The target is a bacterial STAS/SEC14 domain-containing protein.

Target sequence: MSLNREWRHGEQQAWFEAPDILWARFRGAITLETSVWSCGVYREMADAQRFYLAADITDSHLSPESRRYLVDHAQAGWFLGVVYIGAAMEQKATTKSLMVGAMLSGGMRLDTAYVDSAEEARAWIARHREAAARTG

Starting minibinder: MNKIKKILVKKKFKKIIEKVLDFIDEVMDSPPDLSGINKKKLIELFEALDELLEVGKDPENPEELEEAIENAEKILEEAQEEFEEDE

All structures and binding effects described here were computed, and none was measured in the lab.

The first mutant, Lys14Trp, was predicted to bind the target less avidly than the incumbent, which at this point was the starting design. Lys14, in the binder's first helix, had rested against the target's Met89. With tryptophan there, the complex could not be modelled reliably. A rigid double ring may fit this spot less easily than a slender, flexible lysine.

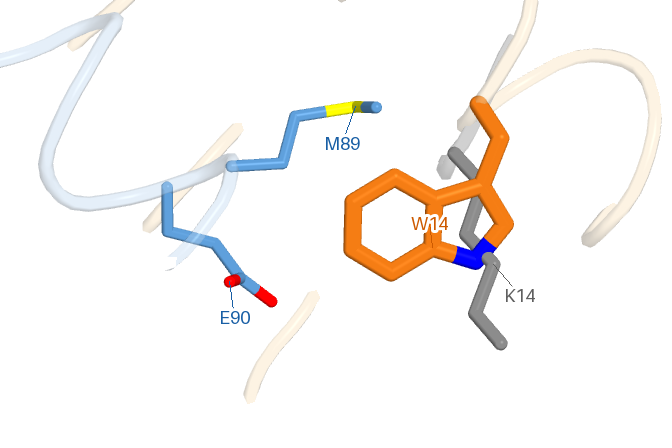
Lys14Trp beside the target's Met89 and Glu90, with the old side chain in gray, the new one in orange and target residues in blue. Only one of the repeated predictions is pictured each time, with dashes for its possible hydrogen bonds; the text counts only contacts that most of the models share.

Ile17Thr seemed to diminish predicted affinity sharply. One turn along the same helix, Ile17 had also leaned on the target's Met89, and the threonine version found no dependable binding arrangement. Threonine keeps isoleucine's branched shape but is shorter and carries a hydroxyl, so it probably offered too little greasy surface to the methionine.

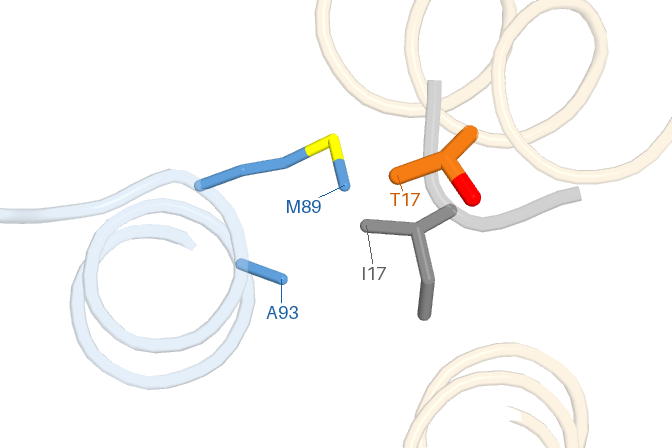
Ile17Thr with the target's Met89 and Ala93.

The binder bearing Leu49Met underperformed the incumbent in the predictions. Position 49 lies in the binder's second helix, and both the old and new side chains touched the target's Ala93. The contacts therefore did not explain the loss, though a compact, branched residue may sit more snugly against a small alanine than a long, floppy one does.

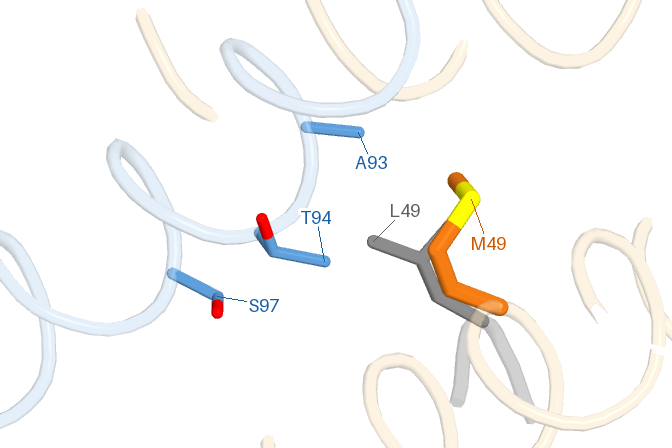
Leu49Met with the target's Ala93, Thr94 and Ser97.

With Lys14Phe + Glu18Asp + Val27Arg + Met28Phe, the complex was expected to form less readily. All four sites are in the first helix. Lys14 had met the target's Met89, Glu18 had grazed it, and Val27 had touched the target's Val100. Met28 had lain across the target's Lys96, Val100 and Met103, with a backbone hydrogen bond to Arg109. The mutant's placement was too uncertain to interpret. Another ring at position 14 and a charge beside a target valine were both plausible liabilities, but no single substitution could be blamed.

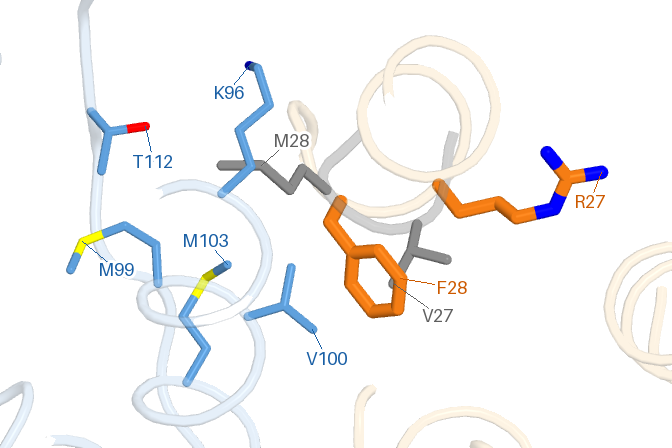
Met28Phe and Val27Arg with the target's Lys96, Met99, Val100 and Met103.

Val27Tyr likely disfavored complex formation, according to the model. The valine had made a small hydrophobic contact with the target's Val100, whereas the tyrosine kept no consistent hold on the target. The binder's Pro31 came up against the target's Arg109, but that evidently did not compensate. The much larger ring may have been unable to tuck in where valine had.

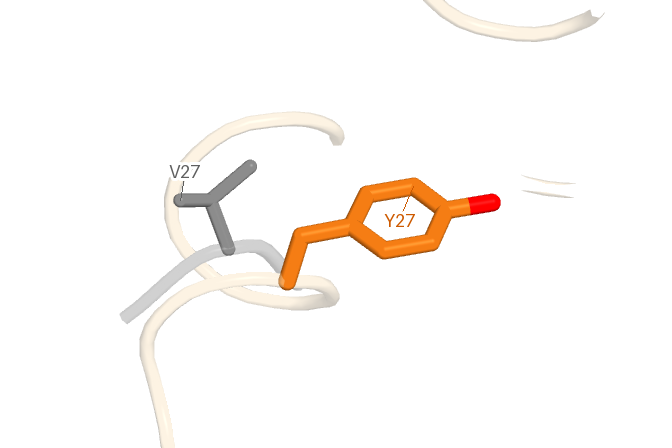
Val27Tyr, with the old binder laid onto the new pose and no target residue near enough to draw.

The Leu34Ala variant was predicted to hold the target less tightly than the incumbent. Leu34, in the loop between the binder's helices, had only brushed the target's Met103 and Leu104. Alanine lost even that, although the binder's Pro32 picked up a contact with the target's Met108. The leucine may have supplied useful hydrophobic cover at this edge, or helped hold the loop in shape.

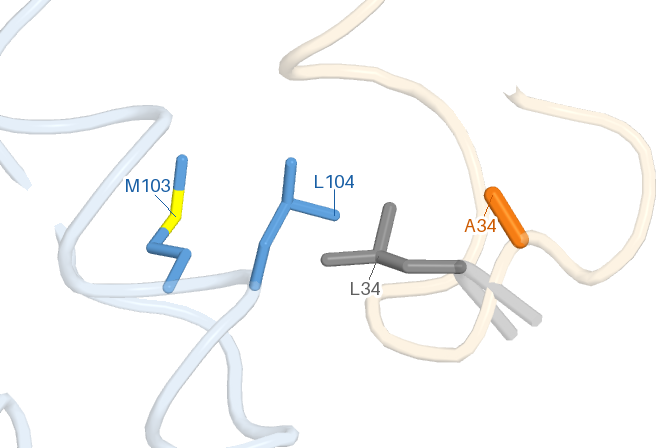
Leu34Ala with the target's Met103 and Leu104.

Asp50Val appeared to cut computed affinity severely. From the second helix, Asp50 had nestled against the target's Pro64 and Arg67 and formed a salt bridge with that arginine. With valine, no trustworthy complex emerged. An uncharged, greasy side chain cannot pair with arginine, so the lost salt bridge was a likely contributor.

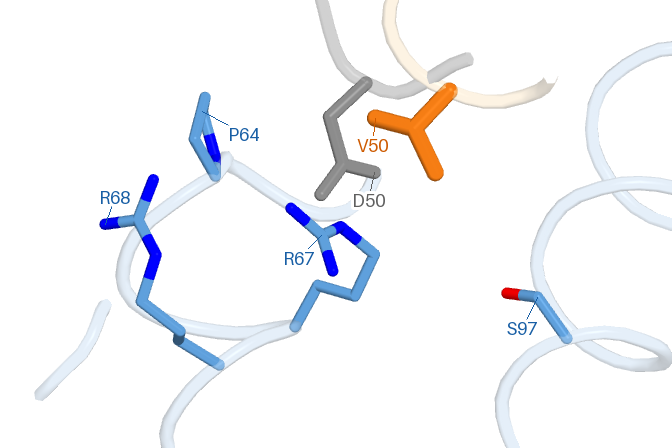
Asp50Val with the target's Pro64, Arg67, Arg68 and Ser97.

The binder carrying Glu18Pro + Met28Leu + Leu42Phe + Glu54Ile fell short of the incumbent in predicted binding. Locally, the substitutions looked harmless. Pro18 sat more closely on the target's Met89, Leu28 kept the methionine's contacts, and Ile54 still touched the target's Pro64. In the second helix, Phe42 settled onto the target's Val100 and Leu104, which leucine had only skimmed.

Elsewhere, the binder's Leu21 gained a contact with the target's Met89, but Lys14 lost its own, and the binder's Glu47 lost its salt bridge to the target's Arg67. That loss, or the strain of a proline inside a helix, might have outweighed the added packing. The four effects could not be separated.

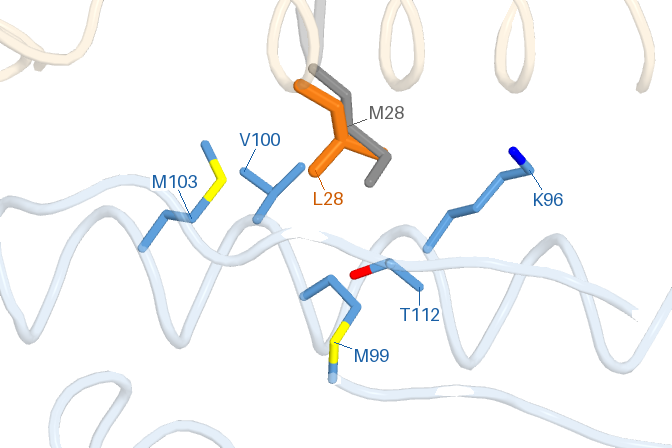
Met28Leu with the target's Lys96, Met99, Val100 and Met103.

After Phe46Met, the modelled complex formed less readily. Methionine touched the same target residues as the second-helix phenylalanine had, Ser97 and Val100, but its neighbors shifted. The binder's Ile24 traded the target's Ser97 for Val100, and Leu42 reached the target's Leu104. Meanwhile, the binder's Val27 and Met28 came away from the target's Val100 and Lys96, respectively. The broad ring may have been filling space and bracing the side chains around it.

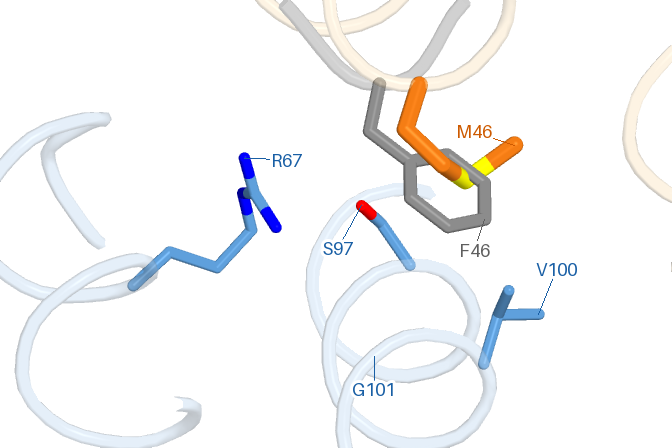
Phe46Met with the target's Arg67, Ser97, Val100 and Gly101.

Asp50Ser was predicted to disfavor complex formation strongly. Where aspartate had engaged the target's Pro64 and Arg67, serine left the binder without a credible docking position. Serine is small and can form hydrogen bonds, but it has no charge to offer the arginine. Polarity alone was apparently not enough here.

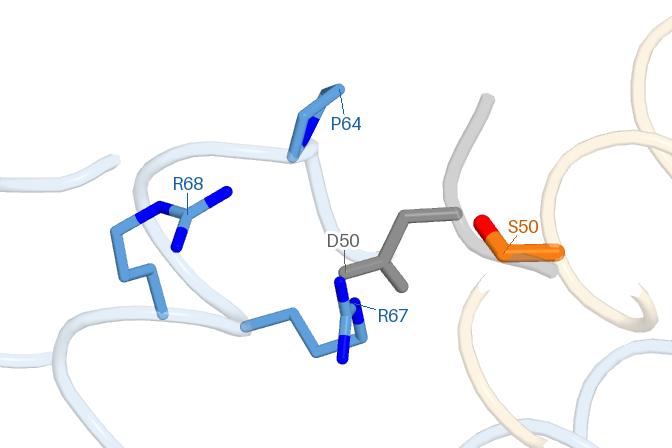
Asp50Ser with the target's Pro64, Arg67 and Arg68.

The Glu54Arg mutant was expected to bind less avidly than the incumbent. Glu54, a turn beyond Asp50 on the second helix, had rested on the target's Pro64, and with arginine the binding mode became uncertain. Glutamate had made no salt bridge, so the old contact gave little explanation. Arginine's bulky tip may have been awkward to accommodate.

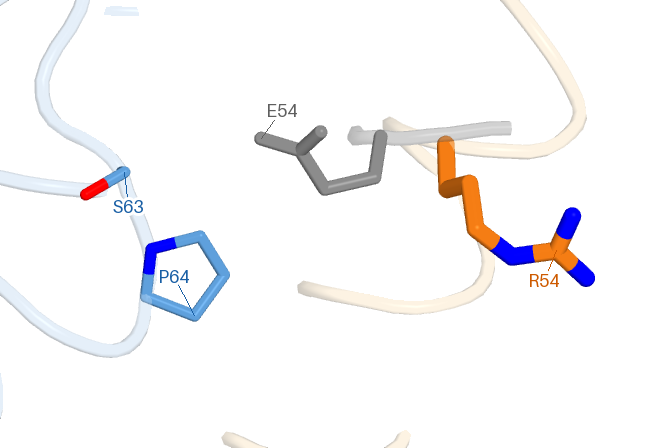
Glu54Arg with the target's Ser63 and Pro64.

Asp50Glu seemed to reduce modelled affinity drastically. It kept the negative charge and added just one methylene, yet the aspartate's fit against the target's Pro64 and Arg67 gave way to an unresolved complex. Taken with valine and serine, this suggested that the site needed both the charge and the short reach of aspartate. Even a conservative substitution can misplace a salt bridge.

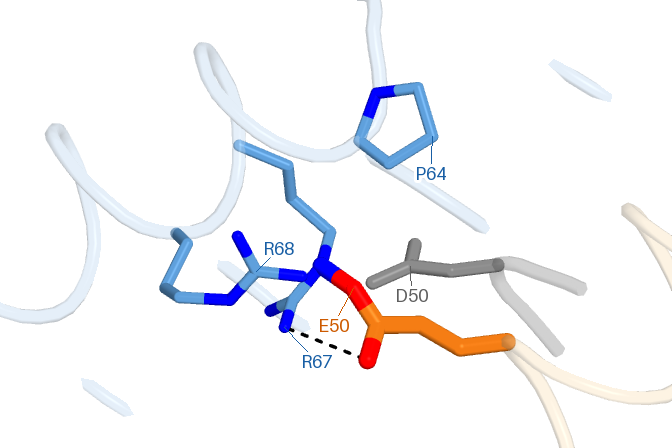
Asp50Glu with the target's Pro64, Arg67 and Arg68.

The binder with Leu21Met outperformed the incumbent in predicted binding and took its place. From the middle of the first helix, methionine touched the same target residues as leucine: Lys92, Ala93 and Lys96. The only other difference was that the binder's Met28 lost contact with the target's Lys96, so the contacts did not account for the gain. An unbranched side chain may have conformed better to the alanine and the hydrocarbon stems of the lysines.

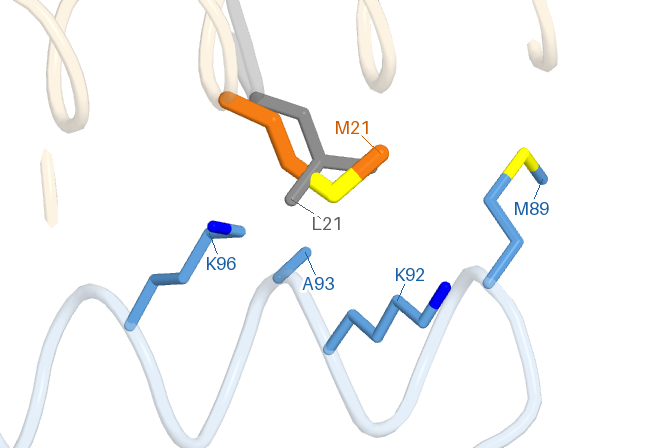
Leu21Met with the target's Met89, Lys92, Ala93 and Lys96.

With Glu54Lys, the complex was predicted to form about as readily as before, and the Met21 incumbent stayed. Lysine gave up glutamate's contact with the target's Pro64 and found no lasting replacement. Neither that contact nor the negative charge appeared essential. Charge reversal alone was thus an unlikely explanation for the earlier arginine result, although that mutant had been built before Met21 was in place.

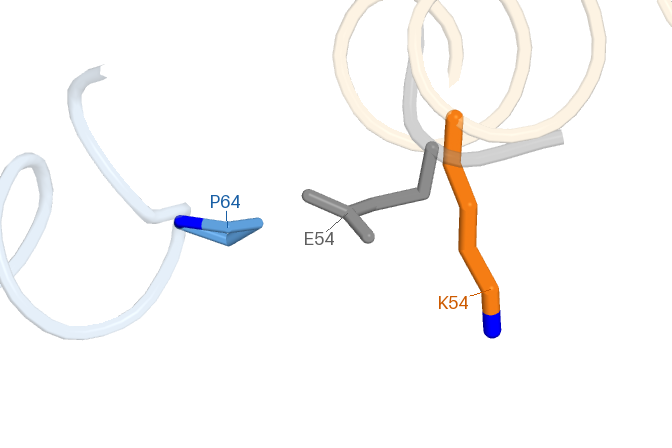
Glu54Lys with the target's Pro64.

Phe13Tyr + Met21Gln + Ile24Val + Ser30Glu likely left complex formation unaffected in the model, and the set was not carried forward. In the first helix, Tyr13 kept the ring's contact with the target's Glu90 and added a hydrogen bond to it. Gln21 preserved methionine's contacts while hydrogen-bonding to the backbone of the target's Met89. On the other hand, the shorter Val24 held the target's Lys96 and Val100 but no longer reached Ser97. In the loop, Glu30 lost the backbone hydrogen bond that serine had made with the target's Arg109. Gains and losses may have cancelled.

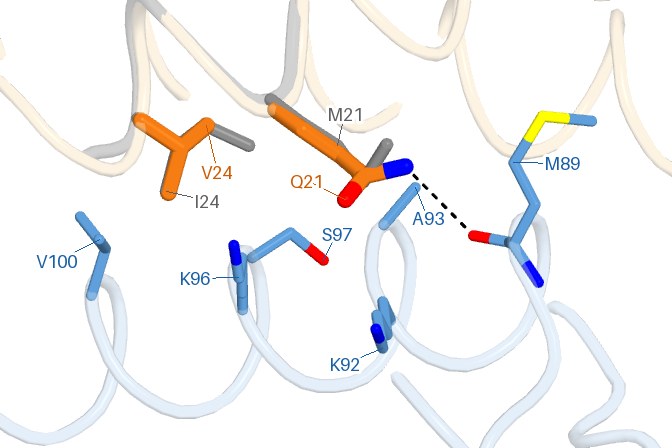
Met21Gln and Ile24Val with the target's Met89, Lys92, Ala93, Lys96, Ser97 and Val100.

The Leu53His variant was predicted to bind far less avidly than the incumbent. Leu53, in the second helix, had lain against the target's Glu90, and with histidine the binder could not be placed with any certainty. Histidine might look like a reasonable partner for glutamate, but its stiff ring may have been the wrong shape for the space.

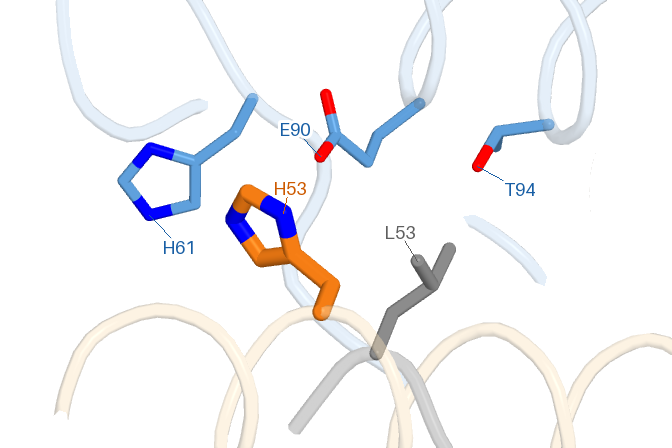
Leu53His with the target's His61, Glu90 and Thr94.

Lys57Arg appeared to enhance predicted affinity, and this mutant, which retained Met21, became the incumbent. Further along the second helix, lysine had hardly reached the target's His61, whereas arginine lay against it. The charge was unchanged, so the benefit plausibly came from the broad, flat guanidinium group, which suits contact with a ring. The binder's Pro32 lost a contact with the target's Arg109 without erasing the gain.

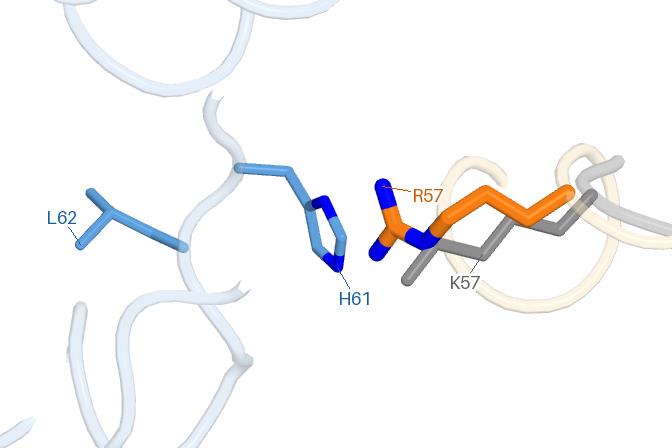
Lys57Arg with the target's His61 and Leu62.

The binder bearing Ile17Leu + Ile24Gln + Leu49Ile + Leu53Asn surpassed the incumbent in predicted binding and replaced it. Two substitutions kept their hydrophobic character: Leu17 held the target's Met89 and also reached Glu90, while Ile49 stayed on the target's Ala93. The other two introduced amides. Gln24 still touched the target's Lys96 and Val100, but now hydrogen-bonded to Ser97 and the backbone of Ala93. Asn53 remained against the target's Glu90 and hydrogen-bonded to its backbone and to Thr94.

Around them, the binder's Glu18 closed on the target's Met89, and Met28 exchanged the target's Met103 for Lys96 and Met99. The binder's Leu34 also left the target's Met103, and Lys39 lost a hydrogen bond to the backbone of the target's Leu104. The amides may have helped by satisfying polar groups that hydrocarbon could only cover, but none of the four substitutions was tested alone.

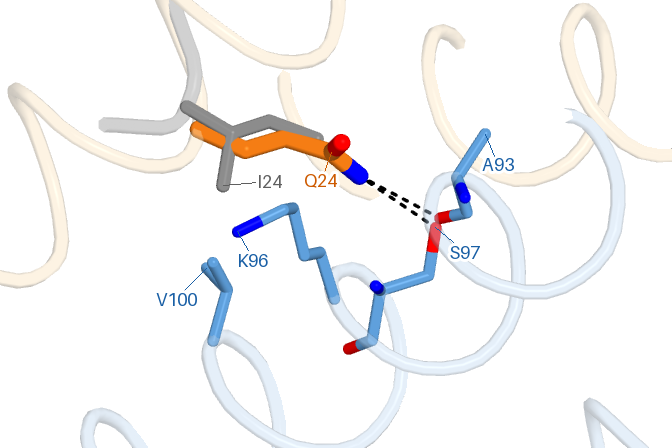
Ile24Gln with the target's Ala93, Lys96, Ser97 and Val100.

That mutant was the best design overall, with a confidently modelled interface and far better predicted binding than the start. It carried Ile17Leu + Leu21Met + Ile24Gln + Leu49Ile + Leu53Asn + Lys57Arg.

Final sequence: MNKIKKILVKKKFKKILEKVMDFQDEVMDSPPDLSGINKKKLIELFEAIDELNEVGRDPENPEELEEAIENAEKILEEAQEEFEEDE

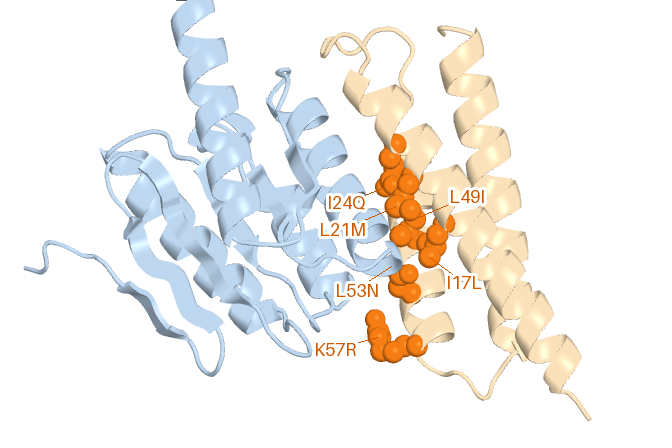
The whole final complex, with the target in pale blue, the binder in pale orange and the side chains that differ from the start as orange spheres.

For this target, the predictions favor two binder helices lying along the target's helical stretch from Met89 to Leu104, with well-fitted hydrophobic side chains at the contact. That means leucine or isoleucine at binder position 17 against the target's Met89, and methionine at 21 across its Lys92, Ala93 and Lys96. Near the target's Val100, they favor keeping the binder's Phe46, Val27 and Met28, while a branched residue at binder position 49 suits the target's Ala93.

The favored polar contacts are specific. Aspartate at binder position 50, paired with the target's Arg67, tolerated none of the replacements tried, and the nearby Glu47 bridges to the target's Arg67 and Arg68. The binder's Asp25 pairs with the target's Lys96, and arginine at binder position 57 suits the target's His61. Glutamine at 24 and asparagine at 53 offer hydrogen bonds to the target's Ser97, Thr94 and backbone, though their support comes only from a combined mutant.

On the binder, the predictions argue most strongly against replacing Asp50, even with glutamate, and against threonine at 17 or histidine at 53. They also discourage large rings at 14 and 27, methionine at 46 or 49, trimming Leu34 to alanine, and arginine at 54, where lysine was tolerated.